Designing a minibinder against a Flavobacteriaceae DUF4402 domain-containing protein

Target sequence: MILRPFQFRLSLLLFLCGTYFLIAQTGSRSVSFNLSEVALLDVEPAASYINLAMNIPTEAGKAVSMPEVNVTKWLNYTSAIRTGAPKRSVSAQVDQLIEGVTLKLQTGTASGSGGGLLGTSAGNVVLTTSPAVIIIGIGGAYTGIGINNGHLLSFSLEVNDYKKLVQTTDKIITITYTISN

Starting binder: MELVASKKRKDYEVEVYDEAEDYYRFQIKNKDGKKVPEGYGPKEDLSPEELLKIYLNLIDLFEKLGIKPKFQ

Predicted structure:
Amino acid sequence: MILRPFQFRLSLLLFLCGTYFLIAQTGSRSVSFNLSEVALLDVEPAASYINLAMNIPTEAGKAVSMPEVNVTKWLNYTSAIRTGAPKRSVSAQVDQLIEGVTLKLQTGTASGSGGGLLGTSAGNVVLTTSPAVIIIGIGGAYTGIGINNGHLLSFSLEVNDYKKLVQTTDKIITITYTISN
Amino acid sequence: MELVASKKRKDYEVEVYDEAEDYYRFQIKNKDGKKVPEGYGPKEDLSPEELLKIYLNLIDLFEKLGIKPKFQ
Repeated sequence: MILRPFQFRLSLLLFLCGTYFLIAQTGSRSVSFNLSEVALLDVEPAASYINLAMNIPTEAGKAVSMPEVNVTKWLNYTSAIRTGAPKRSVSAQVDQLIEGVTLKLQTGTASGSGGGLLGTSAGNVVLTTSPAVIIIGIGGAYTGIGINNGHLLSFSLEVNDYKKLVQTTDKIITITYTISN
Repeated sequence: MELVASKKRKDYEVEVYDEAEDYYRFQIKNKDGKKVPEGYGPKEDLSPEELLKIYLNLIDLFEKLGIKPKFQ
């Protein structure tokens, strides 16, 4: 494989899922909601892409360099849960796959100004077009708001099939995050 | 019934009451004194201060995302 610059950008799509927040996200009317069972998430900073690039070596017999890890995004949430209700999770999915490339997301331990029953990382998770759980065990909790609060999102690329790699510039992939129980 | 935590945040006030063995009751009021329907949070897992902060953080996210709850 001749060295070709390969870059893509990840667009973040905030998706709110919970007993009552879907109403608040879609309605233009005043709504009532149940304060005992409410959840809301956000990814910070909001208006920026996640830039990732990989370098494919030009020397025969060399392994592909590990792609750069992007660590510029933070997952924020607030969750209220009734007594006895299941704990919440956050899942992530992409809108499309890139041939020959695996996209992974590692979530960090909750940090910053949050409290309560914050969630736990599900490890380094492969993102596909199906929902994959990235955080589990969210109870009544809050992360704080903005950069340096909640869970750091670490994105990385891995080549899984060199024969399928296609030279591209600025491919945009949308990631959808969902908080649910 | 006893008020055990409260805080004003922006145009809202959050109050947490110790009302029962297994839950706290809480209210969110706007600046006009109107309320959303009350909520209940489990005592087993959370202190009144943690419940307060959950709802203060919720208010901050509502404002950031442009969501406005209906007060009665």

All structures and effects on binding described here were computed, not measured in a laboratory.

Candidate 1. Swapping Y55→H and L58→Q in the binder's helix was predicted to impair binding severely. Y55 had hydrogen-bonded to the backbone of target L35, while L58 lay against target V38, L40 and T78. The variant could not be placed reliably, perhaps because smaller or more polar side chains covered this largely greasy patch poorly.

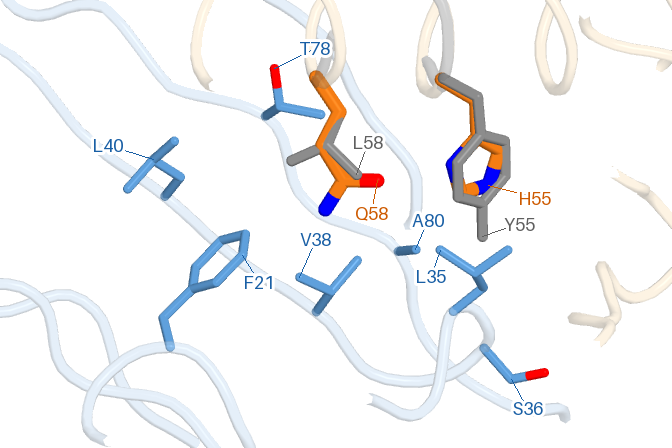
Y55→H and L58→Q overlaid on the earlier pose near target L35, V38 and L40, with old side chains gray, new ones orange and target residues blue. Each close-up shows one of several predicted models, with close polar atoms joined by dashes; only those that persist from model to model count as bonds in the text.

Candidate 2. L58→K with I67→G was expected to hurt badly, and no dependable pose emerged. Lysine brought a charge to the same patch, while glycine removed the loop side chain that had touched target L40. Either could have been responsible, and the starting design remained the running best.

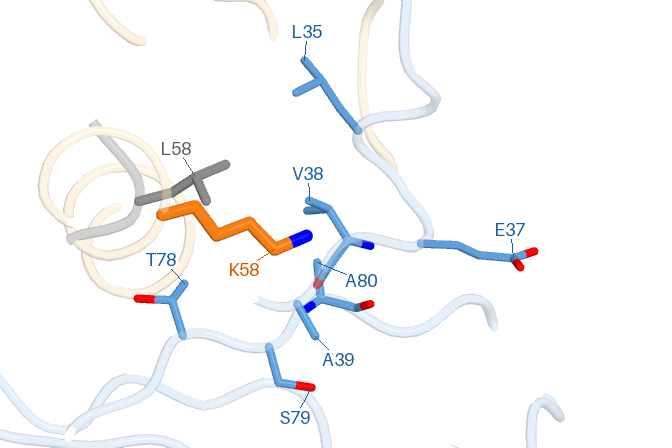
L58→K overlaid on the earlier pose near target V38 and T78.

Candidate 3. With L46→Y, K64→R and I67→L, predicted affinity increased. In the loop, Y46 kept leucine's contact with target G140 and added a hydrogen bond to the backbone of target I81. Helix residue R64 retained the salt bridge to target E44 and reached I145, while L67 touched target R29 as well as L40. Any of these gains may have contributed, and all three swaps entered the running best.

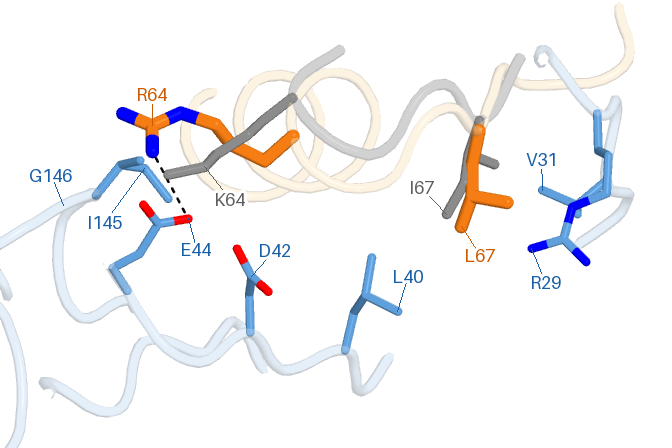
I67→L and K64→R among target R29, L40, E44 and I145.

Candidate 4. The helix swaps L61→M and F62→L were predicted to improve binding. M61 still met target L40, Y77 and I145, but traded T78 for L41 and N76, suggesting that a longer, flexible chain suited the site. L62 kept target F33 and L40 while giving up V31. Both were carried forward.

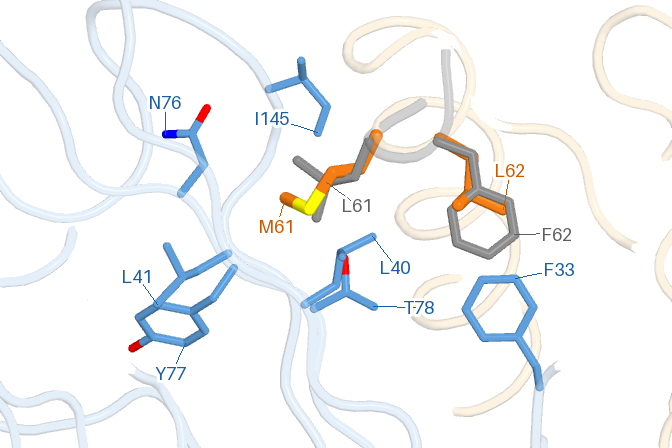
L61→M and F62→L near target F33, L40, L41 and N76.

Candidate 5. Q27→L with M61→Q left predicted affinity about unchanged. Strand position 27 only grazed target L35 either way. Q61 lost methionine's contacts with target L41 and N76 but hydrogen-bonded to T78 and the L40 backbone, which may have paid for placing an amide there. Neither swap was kept.

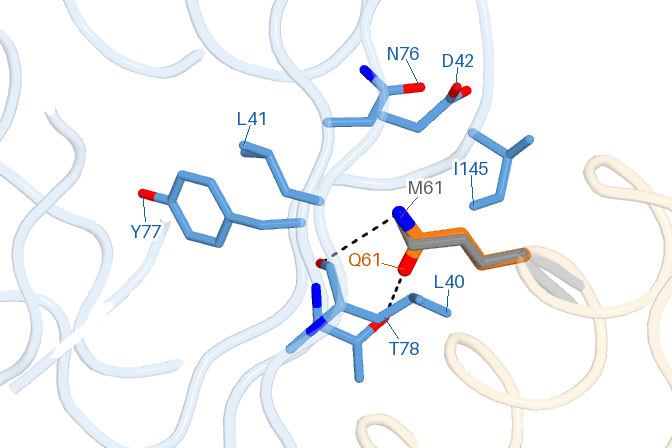
M61→Q beside target L40, Y77 and T78.

Candidate 6. The lone strand swap F26→V was predicted to boost binding. Phenylalanine had rested against target L35, whereas valine hardly reached it, so the contacts did not explain the gain. Valine generally favors strands and might have suited the binder's own fold. It joined the running best.

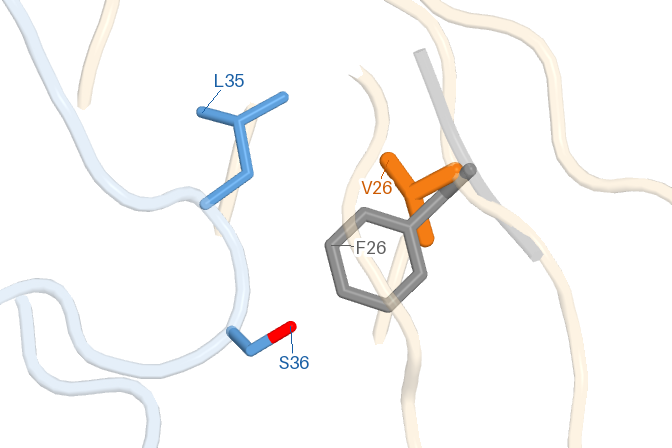
F26→V near target L35 and S36.

Candidate 7. For L58→K with L67→E, the predicted effect was strongly negative. In the running best, L58 touched target F33 and V38, and L67 touched target V31. No reliable pose remained, plausibly because charged groups are costly to hold against such nonpolar partners.

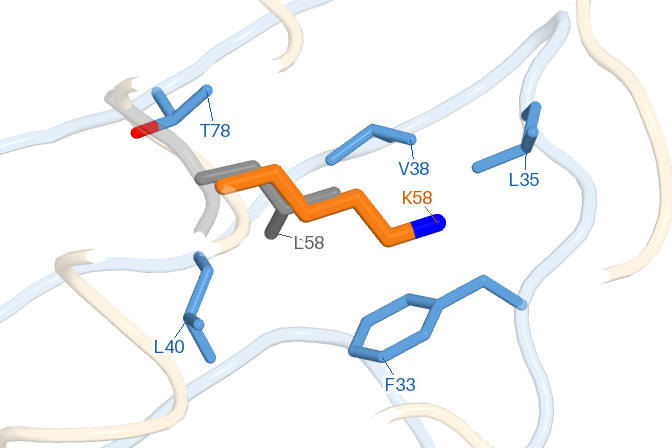
L58→K overlaid on the earlier pose near target F33 and V38.

Candidate 8. N57→D with L58→P was predicted to diminish binding sharply. N57 had hydrogen-bonded to target T78 and the backbones of Y77 and G144. Aspartate, which lacks the amide's donor group, merely touched target Y142. P58 lost target F33, and proline probably strained the helix. Farther away, the backbone bond between binder Y40 and target S36 disappeared.

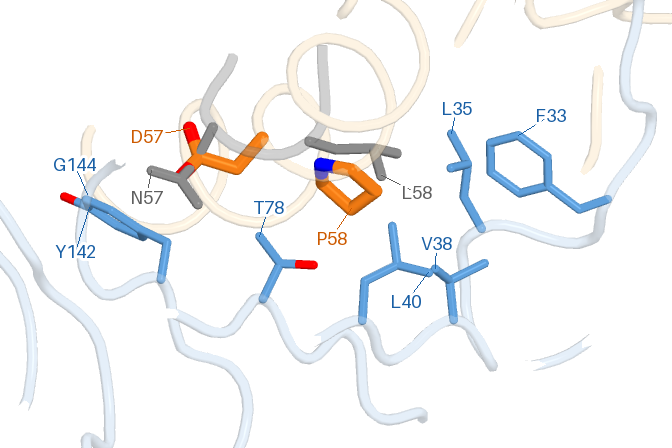
N57→D and L58→P near target V38, T78, Y142 and G144.

Candidate 9. Predicted affinity decreased with K53→F and L67→V. Helix position 53 still lay against target Y142 and loop position 67 against target V31, although binder P42 lost target T83. These small contact changes offered no clear explanation.

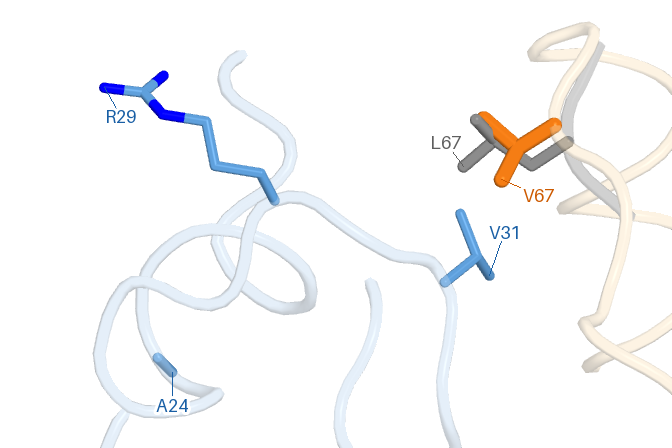
L67→V near target R29 and V31.

Candidate 10. The loop swaps P69→L and K70→R were expected neither to help nor to hurt appreciably. Proline had only brushed target V31, while leucine rested on target F33. R70 preserved the backbone pairing with target V31 and added a hydrogen bond to S30. Despite the extra contacts, the running best stood.

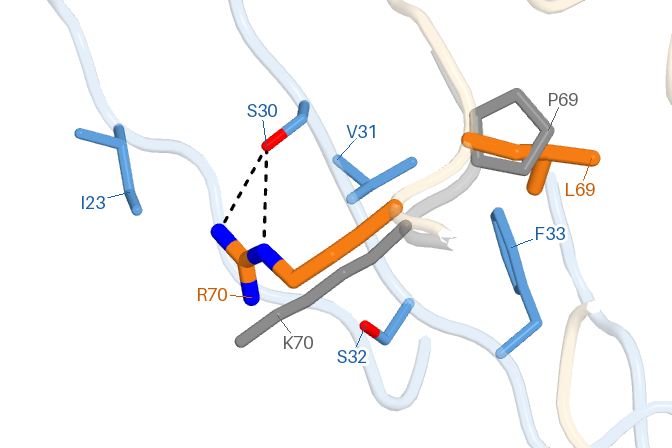
P69→L and K70→R beside target S30, V31 and F33.

Candidate 11. For G41→L with E50→L, the predicted effect was positive. Strand residue G41 had made no lasting contact, but leucine reached target S36. In the helix, E50 had skimmed target Y142, whereas L50 settled against both Y142 and G116. The added nonpolar surface probably filled underused space, and both swaps entered the running best.

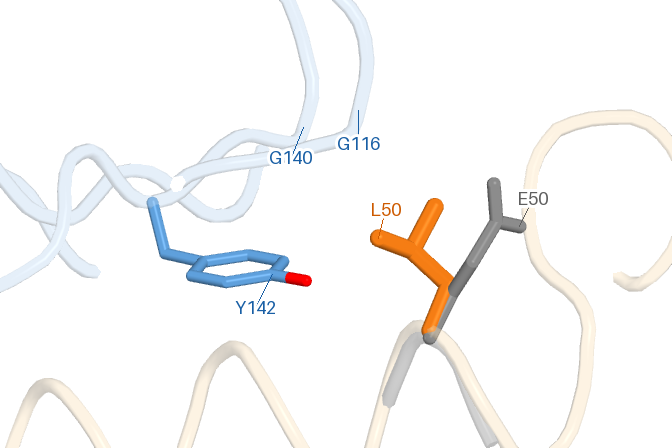
E50→L near target G116 and Y142.

Candidate 12. Together, the loop swaps Y46→K, K68→W and P69→D were expected to hurt greatly. K46 lost tyrosine's hydrogen bond to target I81. K68 had paired its backbone with target R29 and V31, and P69 had touched target F33, but neither replacement held a stable contact. Binder L58 and L62 also lost target F33, suggesting that this whole edge had loosened.

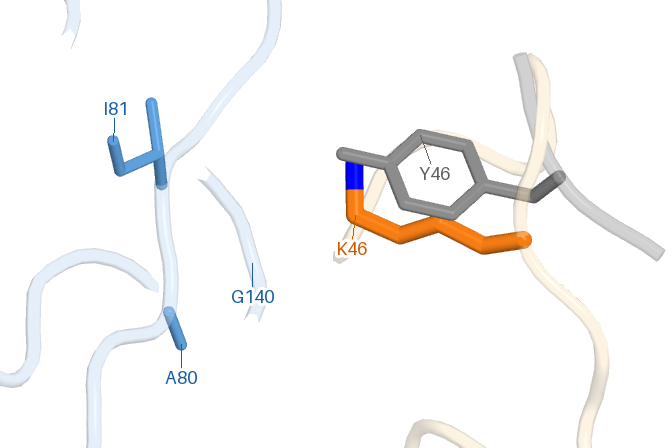
Y46→K near target I81 and G140.

Candidate 13. E38→D made no real difference to predicted binding. Both acidic side chains at this loop position scarcely met target L35, so shortening it had little to disturb. The swap was not kept.

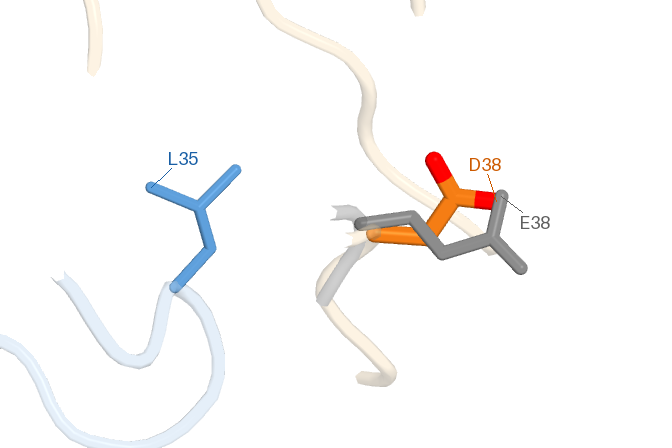
E38→D near target L35.

Candidate 14. With P42→E, K53→R and R64→D, predicted affinity stayed about level. Strand residue P42 had simply touched target T83, while glutamate hydrogen-bonded to it and formed a salt bridge with target R82. R53 kept target Y142. D64, however, replaced the salt bridge to target E44 with a like charge near D42 and E44. A gain and a loss may have cancelled, and the running best stayed.

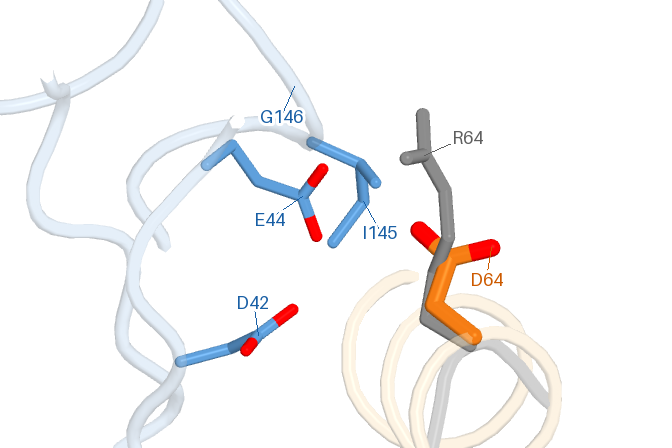
R64→D near target D42, E44 and I145.

Candidate 15. N57→Q with L58→R was predicted to impair binding. Q57 lost the hydrogen bond to target T78 but made others to Y77 and T143. R58 kept target F33 and V38, added L40 and bonded to the A39 backbone. The richer contacts did not account for the decline, though the cost of burying arginine's charge might have.

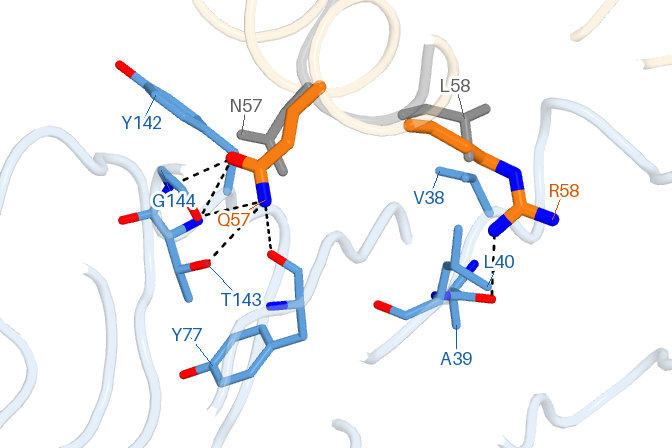
N57→Q and L58→R among target V38, A39, Y77 and T143.

Candidate 16. Predicted affinity decreased steeply with P37→L, K53→F and K68→H. Loop residue 37 went from grazing target L35 to touching F33, and F53 stayed against target Y142. H68 lost the backbone pairing with target R29 and V31, while binder Y40 lost its bond to target S36. Weaker backbone anchoring was a plausible cause, though no swap was tested alone.

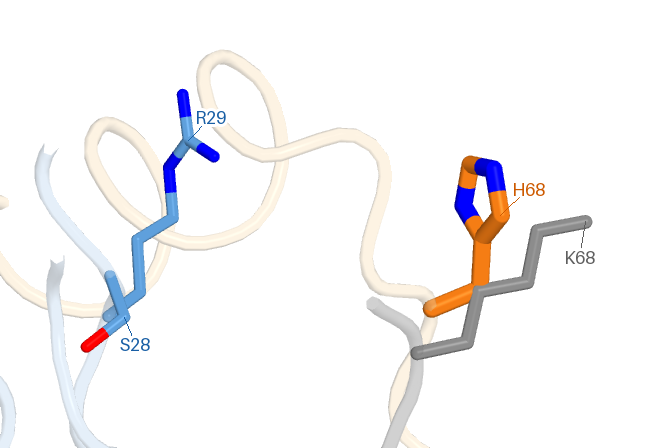
K68→H near target S28 and R29.

The best design overall was candidate 11, which carried F26→V, G41→L, L46→Y, E50→L, L61→M, F62→L, K64→R and I67→L. It was predicted to bind far better than the start, with a confidently modelled interface.

Final binder: MELVASKKRKDYEVEVYDEAEDYYRVQIKNKDGKKVPEGYLPKEDYSPELLLKIYLNLIDMLERLGLKPKFQ

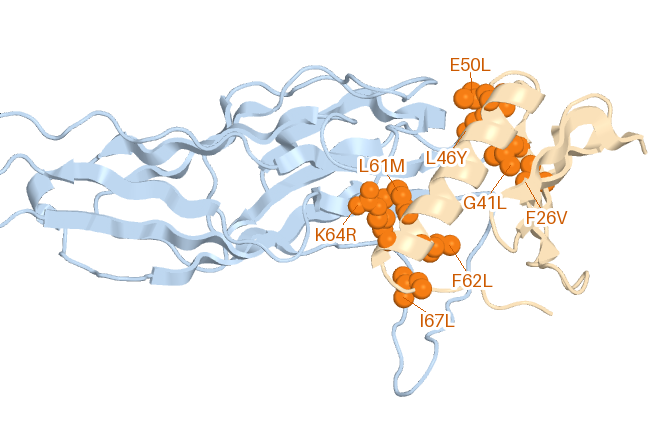
The final complex, with the target pale blue, the binder pale orange and side chains that differ from the start as orange spheres.

For this target, the predictions favor a helix with a mostly nonpolar face. That means leucine at binder positions 58 and 62 against target F33, V38 and L40, and a long, uncharged side chain at 61, with methionine retained and glutamine apparently tolerated. Hydrogen bonds from binder N57 to target T78 and G144, and from Y55 to the target L35 backbone, flank this patch.

Around it, the predictions favor tyrosine at binder 46 to reach target I81, leucine at 41, 50 and 67, valine at 26, and a basic residue at 64 facing target E44. They also favor preserving the backbone bonds from binder Y40 to target S36, and from binder K68 and K70 to the target's R29–V31 stretch.

They argue against polar, charged or proline replacements at binder 58, phenylalanine at 53, aromatic residues at 68, and shrinking or charging 67. Those swaps always came with others, so their individual effects remain inferences.